# Nanobody designs against an SMc04008-like domain-containing protein

The starting design was a 123-residue nanobody (VHH) that sat against a largely helical surface of its target, an SMc04008-like domain-containing protein.

Target sequence: MVEYSDAAAAAAFRRLVHHLQQRTDAQNVDLMGLAGFCRNCLGDWLSEASEGALTRDQGREAVYGMPYTEWKAAHQSAATPEQLARMEESLRRNRELGL

Starting nanobody: EVQLVESGGGLVQPGGSLRLSCAASGFVFFKYSIIGWVRRAPGKGEELVARLSLSTGSTYYADSVKGRFTISADISKNTAYLQMNSLRVEDTAVYYCARELEDFVVSEGLNIWGQGTLVTVSS

Folding the sequences together gives this model.
Amino acid sequence: MVEYSDAAAAAAFRRLVHHLQQRTDAQNVDLMGLAGFCRNCLGDWLSEASEGALTRDQGREAVYGMPYTEWKAAHQSAATPEQLARMEESLRRNRELGL
Amino acid sequence: EVQLVESGGGLVQPGGSLRLSCAASGFVFFKYSIIGWVRRAPGKGEELVARLSLSTGSTYYADSVKGRFTISADISKNTAYLQMNSLRVEDTAVYYCARELEDFVVSEGLNIWGQGTLVTVSS
Repeated sequence: MVEYSDAAAAAAFRRLVHHLQQRTDAQNVDLMGLAGFCRNCLGDWLSEASEGALTRDQGREAVYGMPYTEWKAAHQSAATPEQLARMEESLRRNRELGL
Repeated sequence: EVQLVESGGGLVQPGGSLRLSCAASGFVFFKYSIIGWVRRAPGKGEELVARLSLSTGSTYYADSVKGRFTISADISKNTAYLQMNSLRVEDTAVYYCARELEDFVVSEGLNIWGQGTLVTVSS
């Protein structure tokens, strides 16, 4: 099993977050459809891992680089029926895997 | 086929209890689902009775039912519930279950509604 430091993990996470901040064309519904998680999931995971230091809104803000409500207004488009269907199938796969 | 199916309605005397169930098929309830119960009484419009956010666990109840009704969900059974205690004649209505999605969705028609189950409270 390959091990890595907490510092390396944190740096990689910050790089992922920056990458997602630049890729505003990748909608949260697309990420959900592809891999069963999205930016909101990452923000919520950060909040949960903080053991009370970050609220849900603060965890999401850290991932987006702004309050989620602002990001939603600026970049989030309406989901198409196809995007939603793919998301629902992906979520069923998550359920099967215990995710 | 994507649908919500309510069950558990029926005739009950004032002061009685009922438990409504709302089973999802063709999709799953998950962390970012929001579950609601809406009722329509004869001659009246729709009333949001209860709402549950699966991500936060937070609930909303209409003042008319607060303290008497409890919304809950069992994700493993893909089912939501409305426990209705101390029922009154004015609780008589068709009860609808609905699912909304948090924050992913701005498109109309993304809410899923059930067909309704009738609750009649009378002596």

Every complex described here was modelled, and every binding outcome was predicted rather than measured. Residues are numbered sequentially along each chain, without an antibody numbering scheme.

In the binder's CDR1, Phe27, Val28 and Phe30 lay along the target helix carrying Glu88, Leu91, Arg92 and Arg95, while Lys31 and Tyr32 reached target Asp44. CDR2 met target Arg56 through Ser55. In CDR3, Arg99 paired with target Glu88, Glu102 and Asp103 faced target Arg56 and Arg60, and Phe104 rested against target Asn28, Met32 and Cys38. Each design was built from and compared with the best so far, called the incumbent.

## S55R

Replacing CDR2 Ser55 with arginine sent computed binding sharply down. The serine had hydrogen-bonded to target Arg56, whereas the new design could not be placed reliably on the target. A long, positive side chain beside another arginine may have caused repulsion or crowding in this setting. The starting design remained the incumbent.

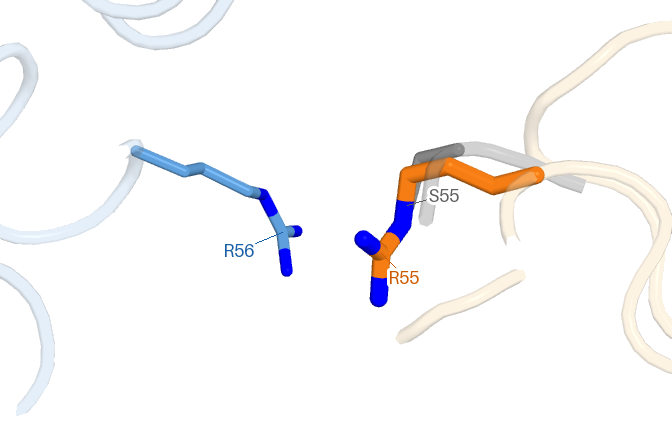
S55R beside target Arg56, with the old side chain in gray, the new one in orange and the target in blue. The close-ups each come from a single predicted structure, whose polar contacts are dashed; some don't hold up in repeat predictions, and the text doesn't count them.

## Y32G+S55R+S107P

The same arginine, combined with glycine for CDR1 Tyr32 and proline for CDR3 Ser107, came out ahead in the prediction. This design became the incumbent.

Gly32 gave up the tyrosine's hydrogen bonds and packing with target Asn40, Cys41 and Asp44, and binder Lys31 lost its salt bridges. Arg55 now paired with target Asp44 and lay against Arg56, despite the nearby positive charges of Arg56 and Arg60. Pro107 settled on target Ala78, which the serine had only grazed, and binder Phe104 added contacts with target Val29 and Met87. Removing the tyrosine may have opened Asp44 to the arginine, and proline may have steadied CDR3, but neither effect was isolated.

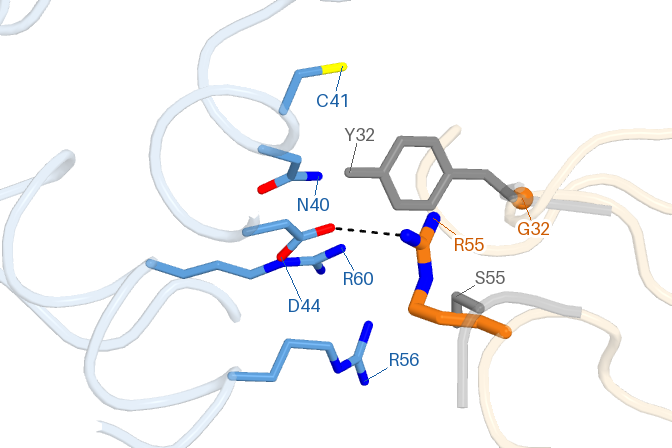
Y32G and S55R with target Asn40, Cys41, Asp44, Arg56 and Arg60.

## F27D+L101N+L110W

Aspartate for CDR1 Phe27, with asparagine for Leu101 and tryptophan for Leu110 in CDR3, made a far poorer predicted binder. Phe27 had rested on target Glu88, Leu101 on Met87, and Leu110 on Pro81 and Leu84. No dependable complex emerged. An acid facing Glu88, lost hydrophobic contact and excess bulk were all plausible causes.

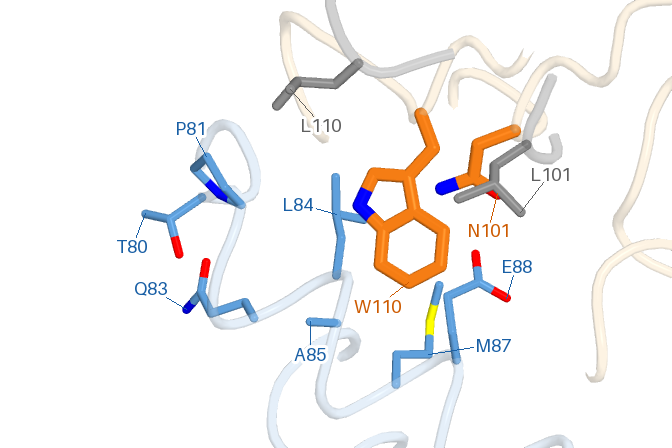
L110W and L101N overlaid on the earlier pose, near target Pro81, Leu84, Met87 and Glu88.

## R55S+P107G+E108G

Computed binding fell steeply when Arg55 returned to serine and CDR3 Pro107 and Glu108 became glycines. Arg55 had supplied the salt bridge to target Asp44 and Pro107 a contact with Ala78, while Glu108 had no regular partner. The new binding geometry was uncertain. Adjacent glycines could have loosened CDR3, compounding the loss of the charge pair.

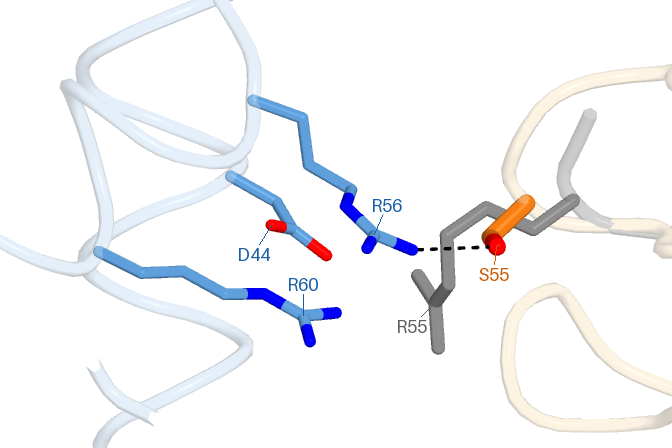
R55S with target Asp44, Arg56 and Arg60.

## D103F

With phenylalanine replacing CDR3 Asp103, the design underperformed badly in silico. The aspartate had formed a salt bridge with target Arg60, lain against Tyr68, and hydrogen-bonded through its backbone to Tyr68 and Gln76. The variant found no convincing placement. As the only change, this replacement suggested that the basic patch favored a small acid over a large, uncharged ring.

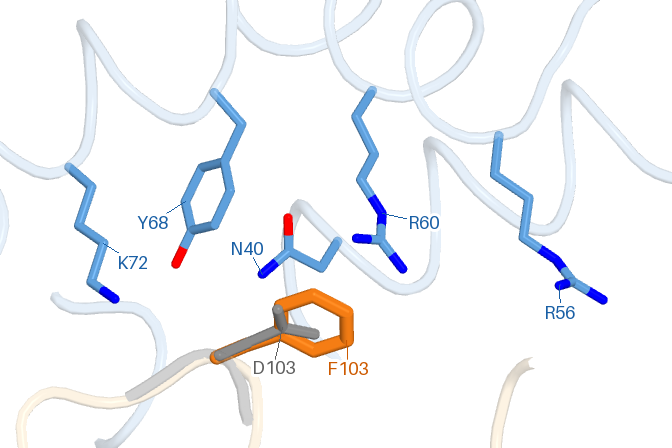
D103F among target Asn40, Arg56, Arg60, Tyr68 and Lys72.

## G26Y+R99N+P107I

Tyrosine for CDR1 Gly26, asparagine for CDR3 Arg99 and isoleucine for Pro107 left this design far behind in the prediction. Gly26 had brushed target Arg92, Arg99 had paired with Glu88, and Pro107 had met Ala78. The model was too uncertain to show new contacts. Neutral asparagine cannot keep a salt bridge, though exchanging a glycine and a proline may also have reshaped the loops.

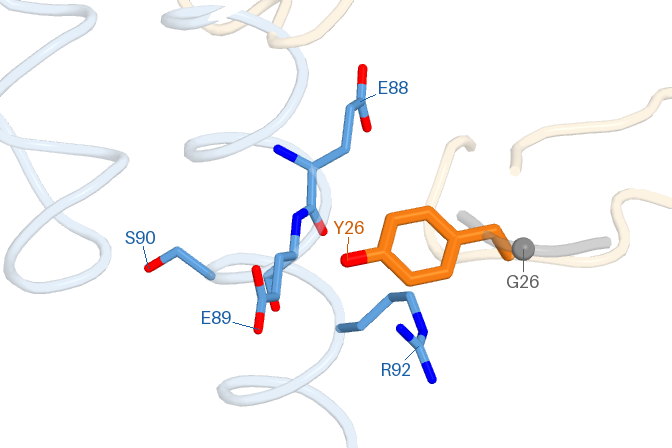
G26Y overlaid on the earlier pose, near target Glu88, Glu89, Ser90 and Arg92.

## V28S+D103Q+F104W

Predicted binding dropped heavily with serine for CDR1 Val28, glutamine for CDR3 Asp103 and tryptophan for Phe104. Val28 had nestled against target Leu91, Arg92 and Arg95, and Phe104 against Asn28, Val29, Met32 and Met87. The design shrank one hydrophobic side chain, enlarged another and removed the charge facing target Arg60. Any of these could explain why it lacked a well-defined pose.

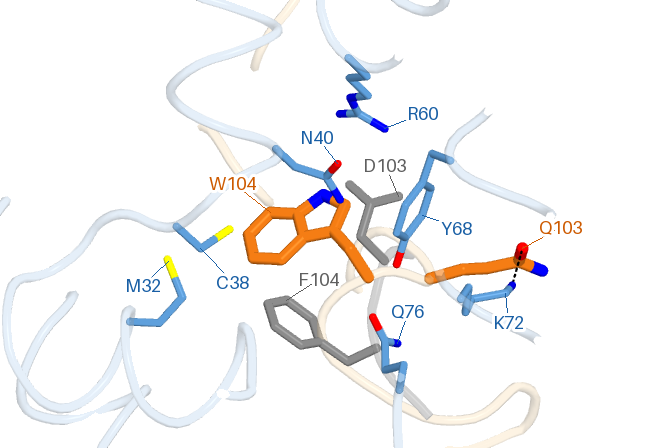
F104W and D103Q with target residues including Met32, Cys38, Arg60 and Tyr68.

## S53D+R55D+P107G

Aspartates for CDR2 Ser53 and Arg55, plus glycine for Pro107, gave a much poorer predicted binder. Ser53 had made no lasting contact, but the other replacements removed side chains that met target Asp44 and Ala78. With no trustworthy complex, the effect of added negative charge could not be separated from that of a more flexible CDR3.

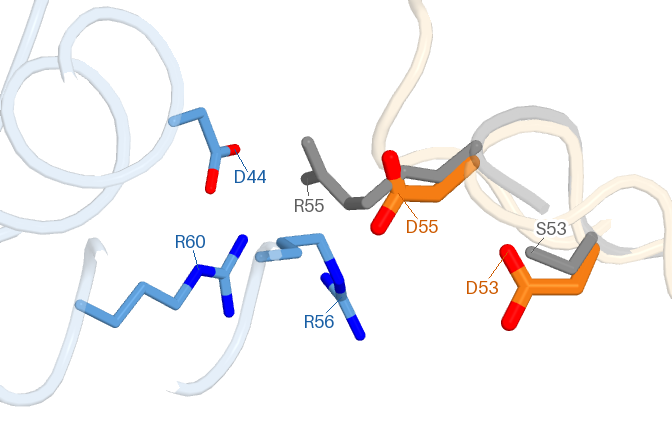
R55D and S53D overlaid on the earlier pose, with target Asp44, Arg56 and Arg60.

## T56D

Changing CDR2 Thr56 to aspartate left computed binding about level. Neither side chain engaged the target consistently, which probably explained the tolerance for an extra charge. The incumbent was kept.

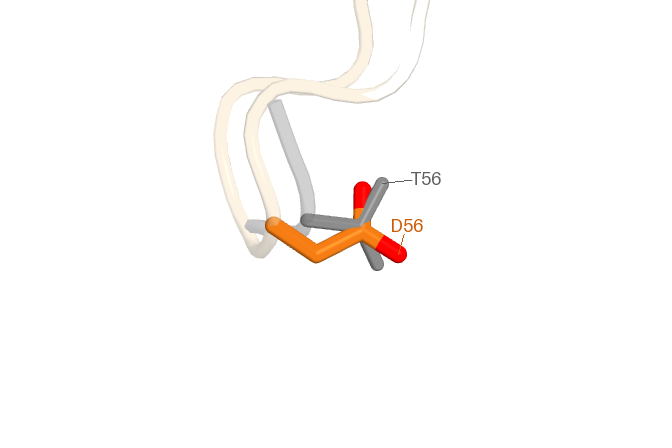
T56D, with no target residue close enough to draw.

## G26P+E102M+F104L

A design with proline for CDR1 Gly26, methionine for CDR3 Glu102 and leucine for Phe104 strongly underperformed in silico. Gly26 had only skimmed target Arg92, but Glu102 had a salt bridge to Arg56 and Phe104 covered the patch around Met32. Its position on the target was unresolved. Losing the acid or the aromatic ring may have mattered, as may proline's restriction of the backbone.

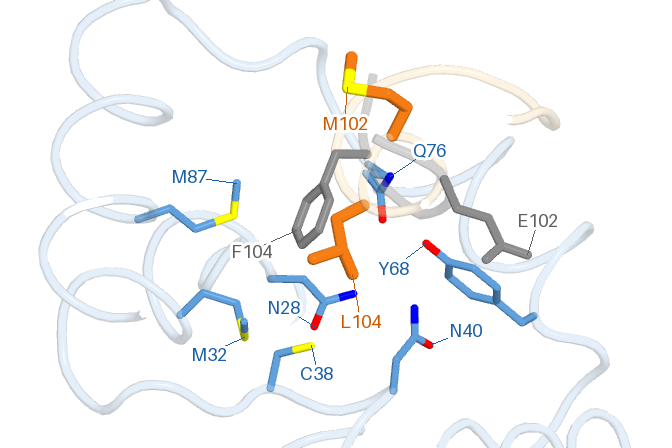
F104L and E102M with target residues including Asn28, Met32, Tyr68 and Met87.

## K31P

Proline in place of CDR1 Lys31 made little difference to predicted binding and was not carried forward. The lysine's original salt bridges to target Asp44 and Glu48 were already absent in the incumbent, and proline formed no steady contact either. There was apparently little left to lose here.

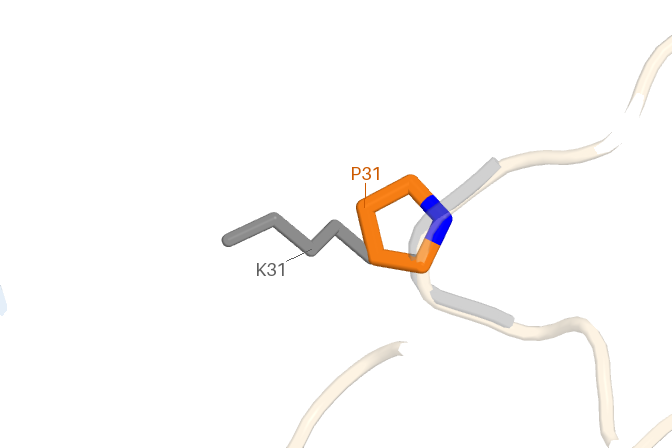
K31P, with no target residue within drawing range.

## E100Y

Computed binding went up when tyrosine replaced CDR3 Glu100, and this design became the incumbent. Neither residue held a stable contact with the target, so the contacts did not explain the gain. An indirect effect on the loop's shape or charge was possible.

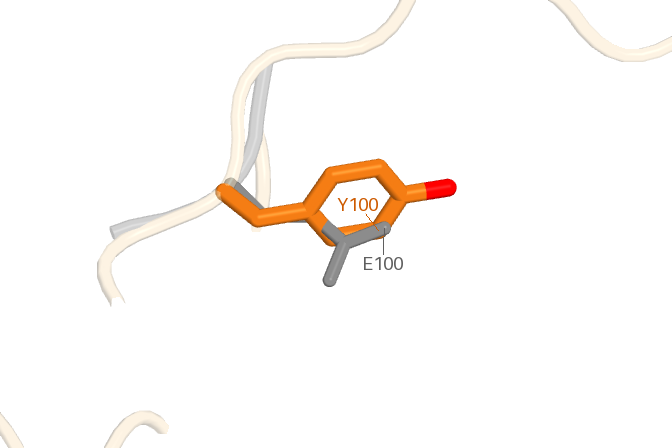
E100Y, with no target residue near enough to show.

## L52F+R55D+G109D

Phenylalanine for Leu52 and aspartate for Arg55 in CDR2, with aspartate for CDR3 Gly109, roughly tied with the incumbent in the prediction. Binder positions 52 and 109 had no regular target partner before or after. Position 55 traded a salt bridge with target Asp44 for one with Arg56, suggesting that either charge could find a partner there. Binder Asp103 also paired with Arg56, and Val105 and Val106 gained packing against target Gln76 and Leu84, respectively. These contacts brought no net advantage, and the incumbent stayed.

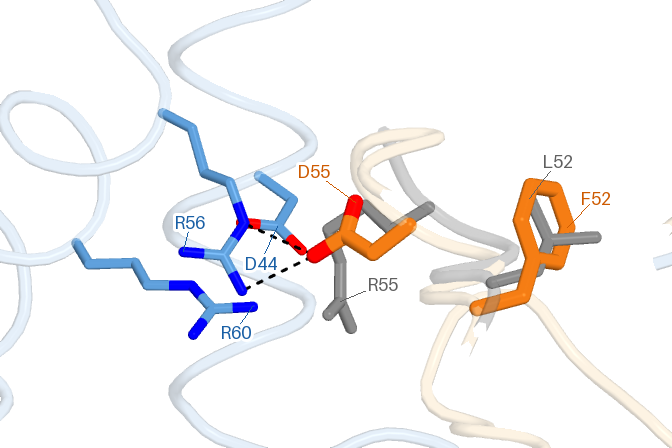
R55D and L52F with target Asp44, Arg56 and Arg60.

## L52I+R55Y+T56D

With isoleucine for Leu52, tyrosine for Arg55 and aspartate for Thr56, all in CDR2, this design outperformed the incumbent in silico and took its place.

Tyr55 lay against target Asp44 and Arg56, giving up the arginine's salt bridge but also its unfavorable proximity to like charges. Binder positions 52 and 56 still made no steady contact. Elsewhere, framework Asn78 gained a hydrogen bond to target Arg95, and binder Asp103 a salt bridge to Arg56. A neutral ring plausibly suited this surface of mixed charge. T56D alone had been neutral on an earlier incumbent, but the gain could not be assigned to tyrosine alone.

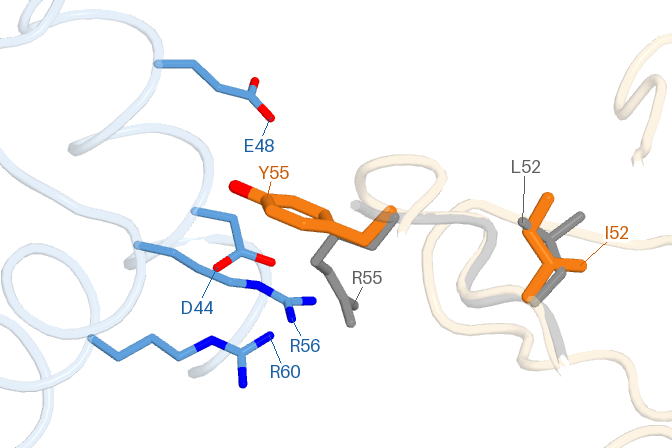
R55Y and L52I with target Asp44, Glu48, Arg56 and Arg60.

## F27Y+R99Y+L101T

Tyrosines for CDR1 Phe27 and CDR3 Arg99, with threonine for Leu101, came out far behind in the prediction. All three original residues had been near target Glu88: Phe27 leaned on it, Arg99 paired with it, and Leu101 lightly touched it along with Leu84 and Met87. No reliable arrangement was found. The missing positive charge was a likely contributor, though it was not isolated.

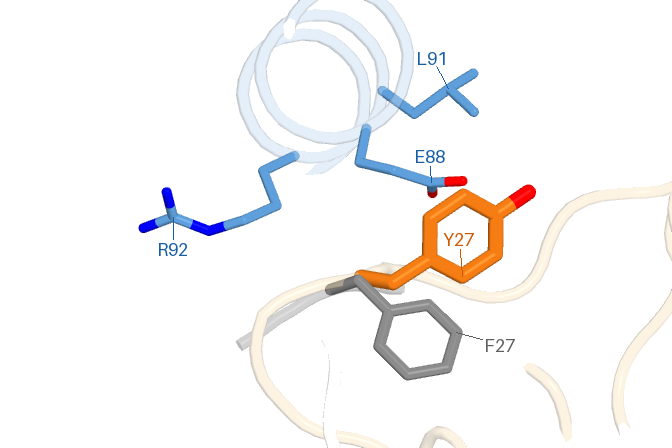
F27Y overlaid on the earlier pose, with target Glu88, Leu91 and Arg92.

## F29W+V106Y+P107L

Computed binding went far down with tryptophan for CDR1 Phe29, tyrosine for CDR3 Val106 and leucine for Pro107. Phe29 had hydrogen-bonded to target Arg95 through its backbone, Val106 had grazed Leu84, and Pro107 had sat on Ala78. The variant's placement was doubtful. Each replacement added bulk, so crowding was one possibility and the loss of proline's rigidity another.

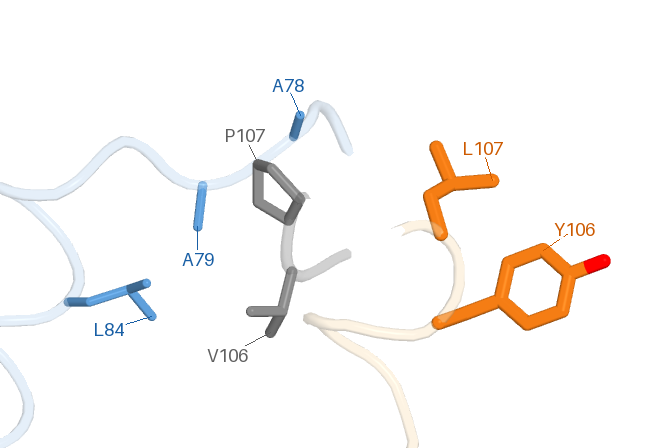
P107L and V106Y overlaid on the earlier pose, with target Ala78, Ala79 and Leu84.

## R99I

Isoleucine for CDR3 Arg99 was enough on its own to make a far poorer predicted binder. A short, branched hydrocarbon cannot reproduce arginine's salt bridge to target Glu88, and no credible complex was obtained. This was the most direct evidence that Arg99 mattered, probably through that charge pair.

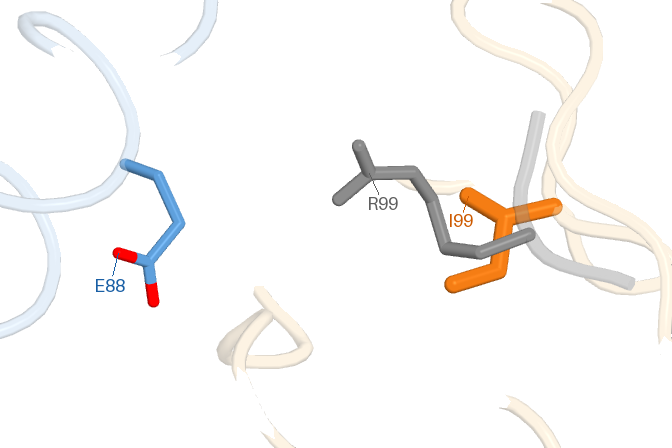
R99I opposite target Glu88.

## F30Y+R99Y+L110V

Tyrosines for CDR1 Phe30 and CDR3 Arg99, plus valine for Leu110, underperformed by a wide margin in silico. Tyr30 kept the contact with target Leu91 and added Met32. However, Tyr99 lost the link to target Glu88, and Val110 scarcely reached Leu84, where leucine had covered both Pro81 and Leu84. Binder Asp103 also lost its bridge to target Arg56, and Pro107 its contact with Ala78. These losses seemed to outweigh the added packing.

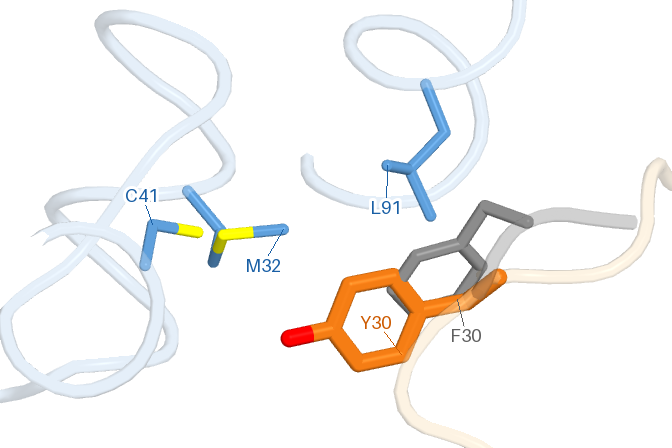
F30Y with target Met32, Cys41 and Leu91.

## Y32G+L52I+S55Y+T56D+E100Y+S107P

The best design overall was the incumbent established by L52I+R55Y+T56D, which also carried Y32G, E100Y and S107P. It was a far better predicted binder than the start, and its interface was modelled with confidence.

Final nanobody: EVQLVESGGGLVQPGGSLRLSCAASGFVFFKGSIIGWVRRAPGKGEELVARISLYDGSTYYADSVKGRFTISADISKNTAYLQMNSLRVEDTAVYYCARYLEDFVVPEGLNIWGQGTLVTVSS

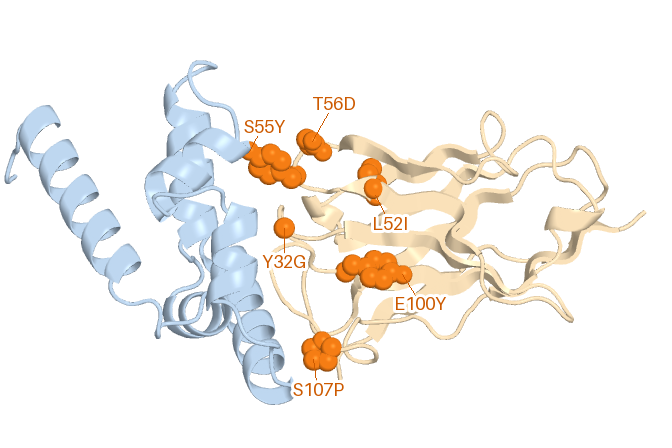
The whole final complex, with the target in pale blue, the binder in pale orange and side chains that differ from the start as orange spheres.

## What this target wants from a binder

The predictions favored matched charges in CDR3: arginine at 99 for target Glu88, and acids at 102 and 103 for the patch formed by target Arg56 and Arg60. Single replacements supported Arg99 and Asp103, while Glu102 was changed only in combination.

Around these pairs, the favored design kept hydrophobic contacts. Binder Phe27, Val28 and Phe30 lined the target helix from Glu88 to Arg95, Phe104 covered target Met32 and Met87, Val105 and Pro107 met the target loop at Ala78, and Leu110 lay on target Pro81 and Leu84. Evidence for these came from contacts and combined replacements, so their individual importance was less certain. Position 55 depended on context: tyrosine featured in the best design, arginine and aspartate were accommodated in some combinations, and arginine alone on the starting design sharply lowered predicted binding.

The predictions argued against removing the charges at 99 and 103 and, more tentatively, against resizing Phe104 or Leu110 or giving up Pro107. They also favored looking beyond direct contacts, since tyrosine at 100 improved computed binding without steadily touching the target.